Client: One lysine on this target sits among two aspartates and two tryptophans of my antibody Fv. The target is flagellar protein FlbD from Micrococcales: MIVVTRLNDRQFAINPDLIERIHVNPDTTLVMVDGAKYIVTESMTEVIDRIAYYRARVIALAHSGAAVDSGPQLGIVSDLDDSADRAEQAVPLRPRKI

The starting Fv is: VH: EVQLVESGGGLIQPGGSLRLSCAASGLTLSLYSSSWVRQAPGKGLEWVSVISYRGDTEYADSVKGRFTISRDNSKNTLYLQMNSLRAEDTAVYYCARGDGDDISWGQGTLVTVSS VL: DIQMTQSPSSLSASVGDRVTITCQASQDIDDWLNWYQQKPGKAPKLLIYDATKLHTGVPSRFSGSGSGTDFTFTISSLQPEDIATYYCQQWYSSRQTFGQGTRLEIK

Consultant: That is Lys37, met by VL Asp31, Asp50, Trp32 and Trp91. Antibody residues carry VH or VL, numbered sequentially along each chain; the others belong to FlbD. All structures and outcomes here come from computational predictions assessed at the interface, with nothing measured.

Client: What happens with VL D31Y and D50L? Both aspartates form salt bridges with Lys37.

Consultant: This variant scores far below the start. It cannot be placed reliably on FlbD, so its contacts are unknown, though removing two charge partners of the lysine is a plausible cause.

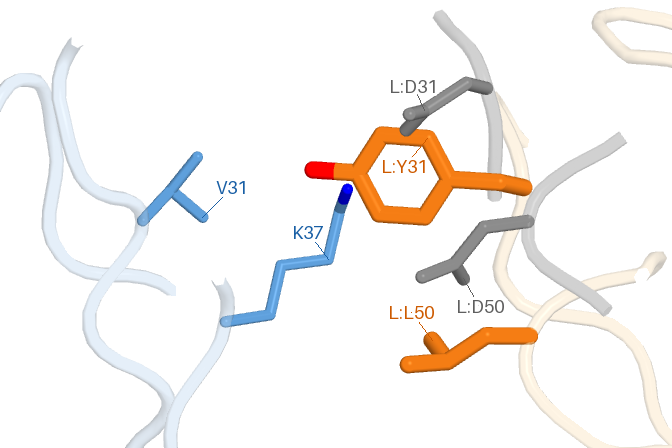
VL D31Y and D50L near FlbD Val31 and Lys37, with old side chains gray, new ones orange and target residues blue. Only one of the repeated predictions is pictured each time, with dashes for its possible hydrogen bonds; the text counts only contacts that most of the models share.

Client: And VH S52G with Y53V? The serine rests against Pro26; the tyrosine touches Leu7 and Thr41, and its backbone hydrogen-bonds to Asp27.

Consultant: The pair scores above the start and becomes the current lead. VH Gly52 only grazes Pro26 and Asp27, while VH Val53 keeps the tyrosine's contacts and also packs against Asp27. VH Arg54 trades a Glu46 salt bridge for a bond to the Glu42 backbone. Smaller residues may fit this target loop better.

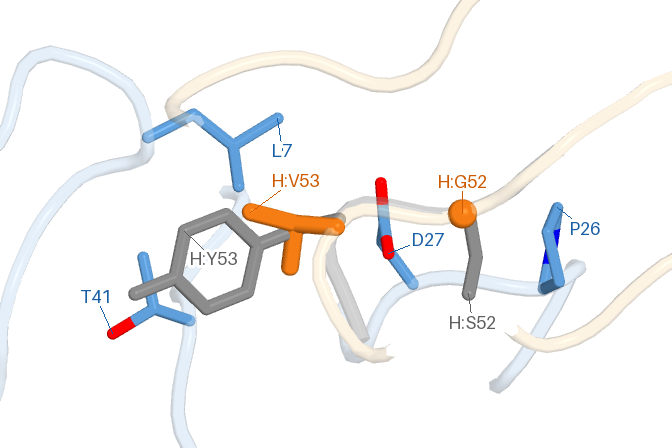
VH S52G and Y53V beside FlbD Leu7, Pro26, Asp27 and Thr41.

Client: What about VH V50I and G100L? The valine touches Pro26, and the glycine has no steady contact.

Consultant: This scores above the current lead, so both carry forward. VH Ile50 stays on Pro26, and VH Leu100 reaches Lys37 and Ile39. Added nonpolar packing probably helps, although neither replacement is tested alone.

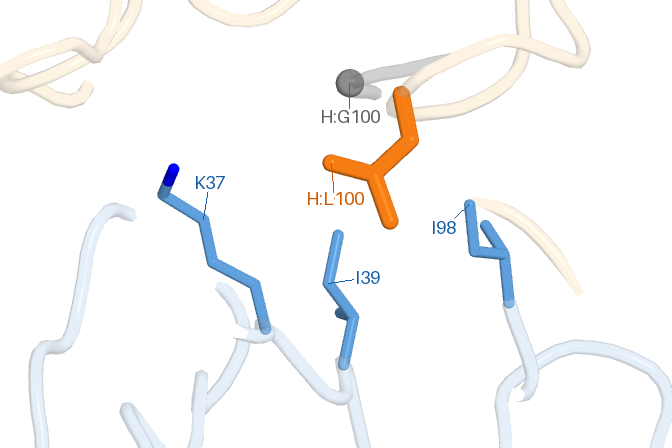
VH G100L with FlbD Lys37, Ile39 and Ile98.

Client: VH Ile103 has no lasting target contact. What does I103V do?

Consultant: It scores about level with the current lead and is not kept. Some contacts shift elsewhere, but valine also stays off the target, probably explaining the indifference.

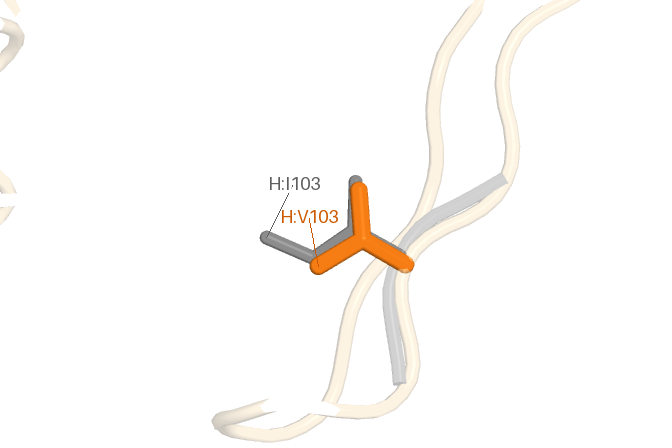
VH I103V, with no target residue near enough to draw.

Client: And VH S33Q, where the serine just brushes Leu7 and Asp27?

Consultant: That scores above the current lead and takes its place. Glutamine hydrogen-bonds to Asp27 and packs against it, suggesting that its longer reach suits the gap. VH Asp99 also gains an Arg6 salt bridge and Leu7 contact, while some packing on Ile39 is lost.

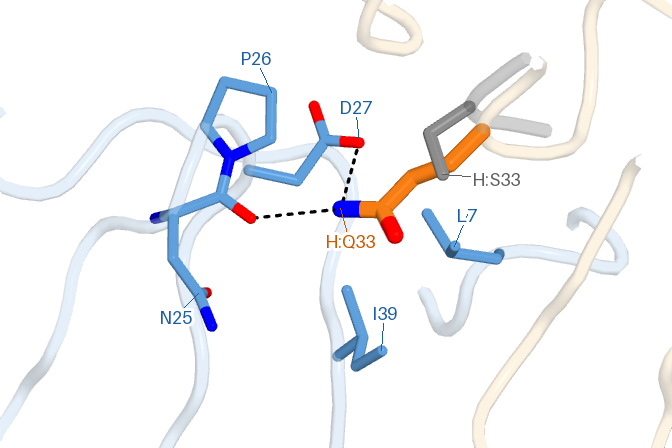
VH S33Q among FlbD Leu7, Asn25, Pro26, Asp27 and Ile39.

Client: How do VL D31I and W91R fare? Both old residues contact Lys37, and the tryptophan's backbone bonds to Asn25.

Consultant: They score far below the current lead. The backbone bond survives, but neither position holds Lys37. Losing a salt bridge and aromatic cover, while adding positive charge near a lysine, is likely costly.

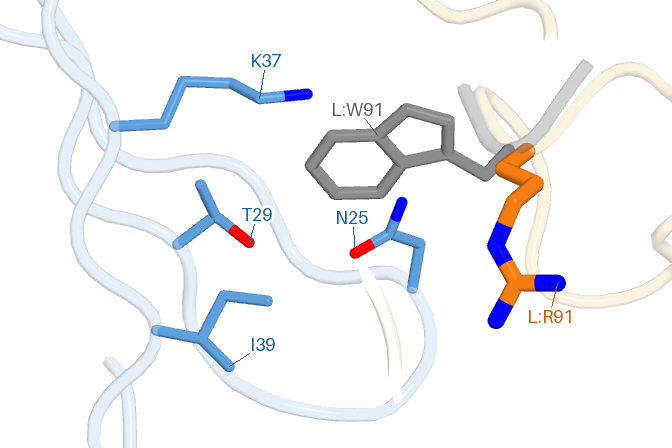
VL W91R near FlbD Asn25, Thr29, Lys37 and Ile39.

Client: Suppose VL D31H comes with Y92R. The aspartate pairs with Lys37; the tyrosine meets His23 through packing and a backbone bond.

Consultant: The result scores below the current lead. VL His31 hardly reaches Lys37, while VL Arg92 still touches His23 but makes its backbone bond to Asn25. The missing salt bridge may contribute.

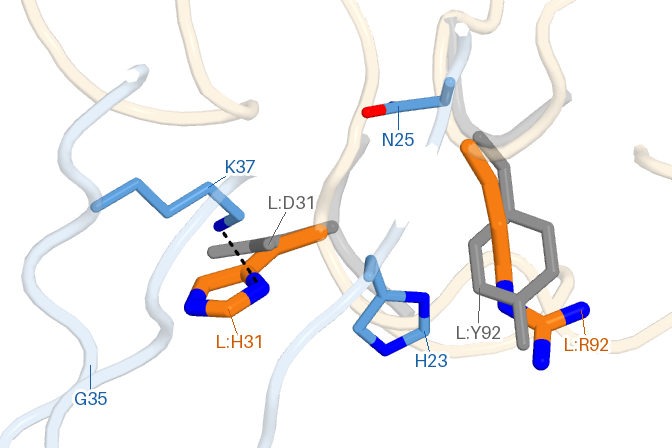
VL D31H and Y92R with FlbD His23, Asn25, Gly35 and Lys37.

Client: What of VH I50V and G52P? The isoleucine lies against Pro26, and the glycine skims Pro26 and Asp27.

Consultant: Together they score far below the current lead. Both touch Pro26, and the new proline also meets Asp27, but neighbouring VH residues lose contacts with Asp27, Thr41 and Glu42. A rigid ring may disturb the antibody loop, though its effect is not isolated.

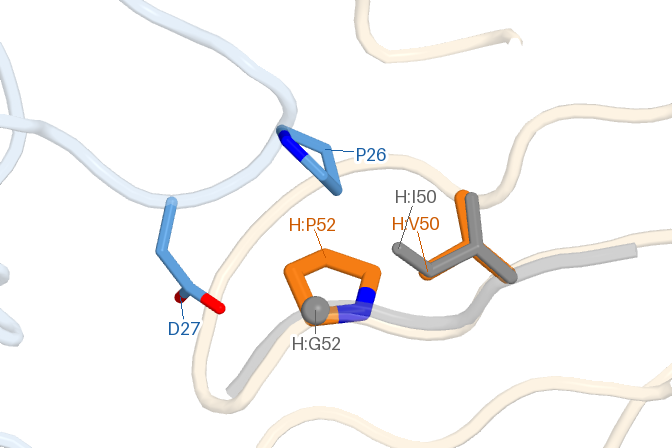
VH I50V and G52P beside FlbD Pro26 and Asp27.

Client: And VH I50W with VL D31Y, changing a Pro26 contact and a Lys37 salt bridge?

Consultant: That variant scores far below the current lead. The tryptophan touches Asn25 and Pro26; the tyrosine lies against Lys37 and bonds to the Gly35 backbone. These gains apparently cannot offset the lost charge pair or possible crowding at Pro26, which VL Ser94 no longer touches.

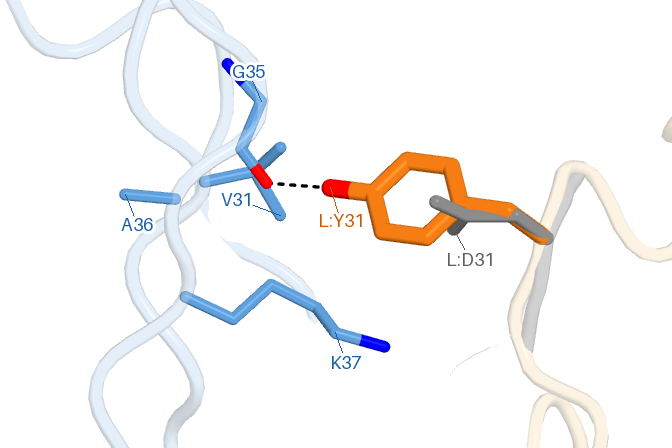
VL D31Y near FlbD Val31, Gly35, Ala36 and Lys37.

Client: How about VH R54T and G98S? The arginine bonds to the Thr41 and Glu42 backbone and touches Ser43; the glycine grazes Leu7.

Consultant: They score below the current lead. The serine remains marginal, and the threonine only brushes Asp27 and Thr41. It seems too short to supply arginine's bonds, and new bonds to Asn8 elsewhere do not compensate.

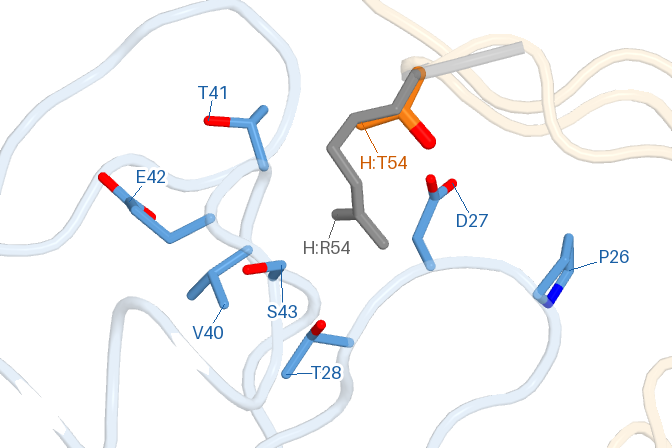
VH R54T with FlbD Asp27, Thr41, Glu42 and Ser43.

Client: What follows from VL Y92P and S94Q? The tyrosine holds His23, and the serine touches Asn25 and Pro26.

Consultant: This pair scores far below the current lead. VL Pro92 makes a backbone bond to Asn25 but leaves His23, and VL Gln94 scarcely meets Asn25. Lost packing is a likely cause, perhaps compounded by VH Asp99 losing Arg6.

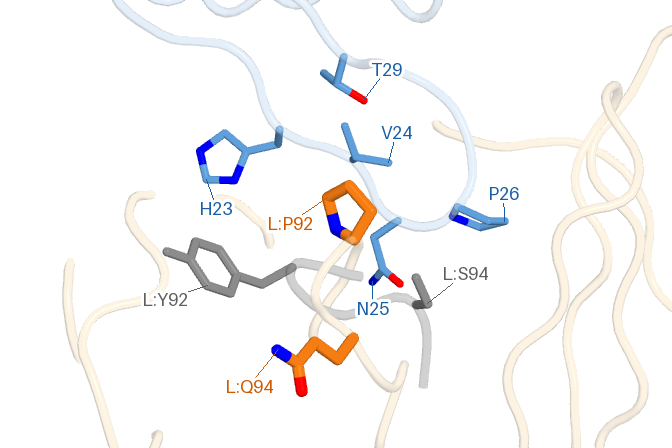
VL Y92P and S94Q near FlbD His23, Asn25 and Pro26.

Client: And VH I50Y with R54L, at the Pro26 contact and the bonds to Thr41 and Glu42?

Consultant: It scores far below the current lead, with no dependable binding arrangement predicted, so contacts cannot explain it. Tyrosine might crowd Pro26, and leucine's side chain cannot donate hydrogen bonds.

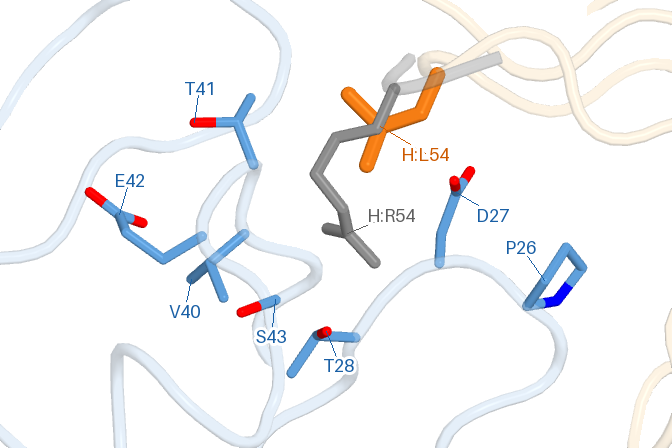
VH R54L beside FlbD Pro26, Thr41, Glu42 and Ser43.

Client: Consider VH G52S and D99S. The glycine lightly touches Pro26 and Asp27; the aspartate pairs with Arg6 and contacts Leu7.

Consultant: The combination scores below the current lead. VH Ser52 packs against Pro26, while VH Ser99 only skims Leu7 and Ile39. The salt bridge disappears, as do the bonds from VH Arg54, and either loss could matter.

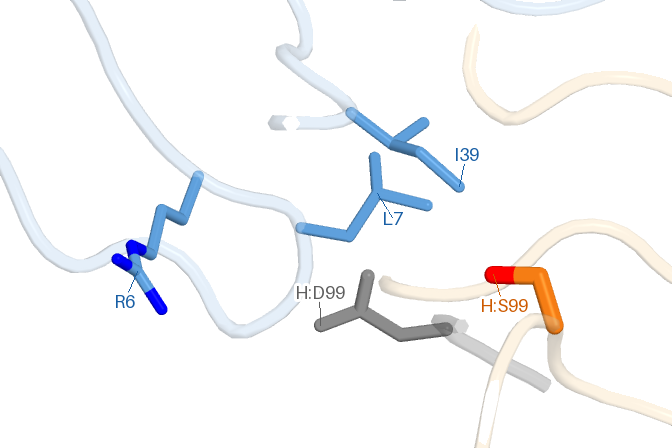
VH D99S with FlbD Arg6, Leu7 and Ile39.

Client: What about VH R54Y and L100M? The arginine spans Thr41 to Ser43, and the leucine covers Lys37 and Ile39.

Consultant: Those score far below the current lead. Tyrosine touches Thr41 without the backbone bonds, methionine keeps only Lys37, and the Arg6 salt bridge goes. The losses probably add up.

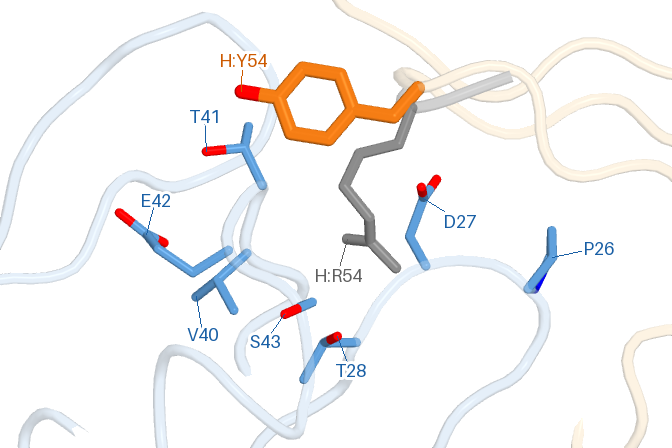
VH R54Y near FlbD Thr41, Glu42 and Ser43.

Client: And VH L31I with R54Q? The leucine touches Asn8 and Asp9, while the arginine bonds to Thr41 and Glu42.

Consultant: This variant scores below the current lead. Isoleucine preserves the leucine's contacts, but glutamine retains only the Thr41 bond, which suggests its shorter reach is the problem.

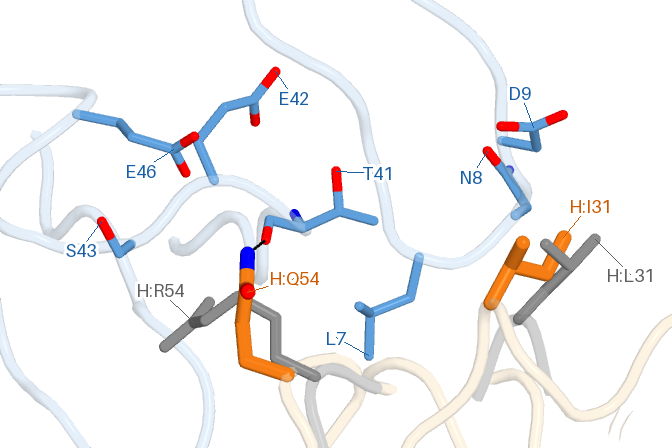
VH L31I and R54Q with FlbD Asn8, Asp9, Thr41, Glu42 and Ser43.

Client: Which design comes out best overall?

Consultant: The one carrying VH S33Q, V50I, S52G, Y53V and G100L, with VL unchanged. It scores far above the start, and its interface is confidently predicted. Its sequence is: VH: EVQLVESGGGLIQPGGSLRLSCAASGLTLSLYQSSWVRQAPGKGLEWVSIIGVRGDTEYADSVKGRFTISRDNSKNTLYLQMNSLRAEDTAVYYCARGDLDDISWGQGTLVTVSS VL: DIQMTQSPSSLSASVGDRVTITCQASQDIDDWLNWYQQKPGKAPKLLIYDATKLHTGVPSRFSGSGSGTDFTFTISSLQPEDIATYYCQQWYSSRQTFGQGTRLEIK

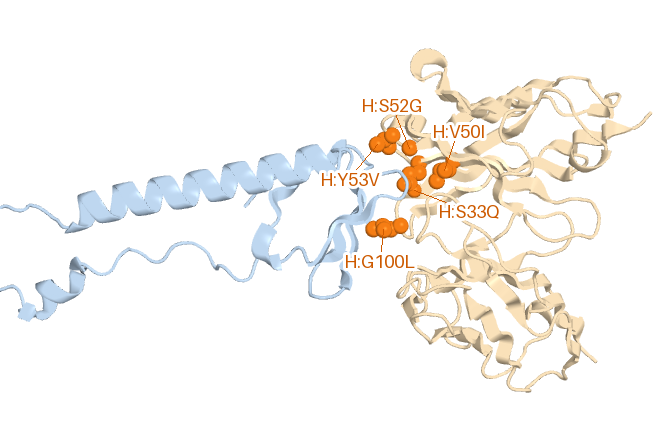
The whole complex, with FlbD pale blue, the Fv pale orange and side chains that differ from the start as orange spheres.

Client: So what does this target want from a binder?

Consultant: The predictions favor surrounding Lys37 with negative charge from VL Asp31 and Asp50 and nonpolar surface from VL Trp32, VL Trp91 and VH Leu100. Along His23 to Asp27, they favor a close fit: aromatic VL Tyr92, small VL Ser94 and VH Gly52, branched VH Ile50 and Val53, and hydrogen-bonding VH Gln33. They also prefer a long donor, VH Arg54, for the Thr41 and Glu42 backbone, and acidic VH Asp99 facing Arg6.

Most replacements come in pairs, so individual preferences are inferences. With that caution, avoid removing the acids around Lys37, placing large aromatics at VH 50 or proline at VH 52 or VL 92, and giving up arginine at VH 54.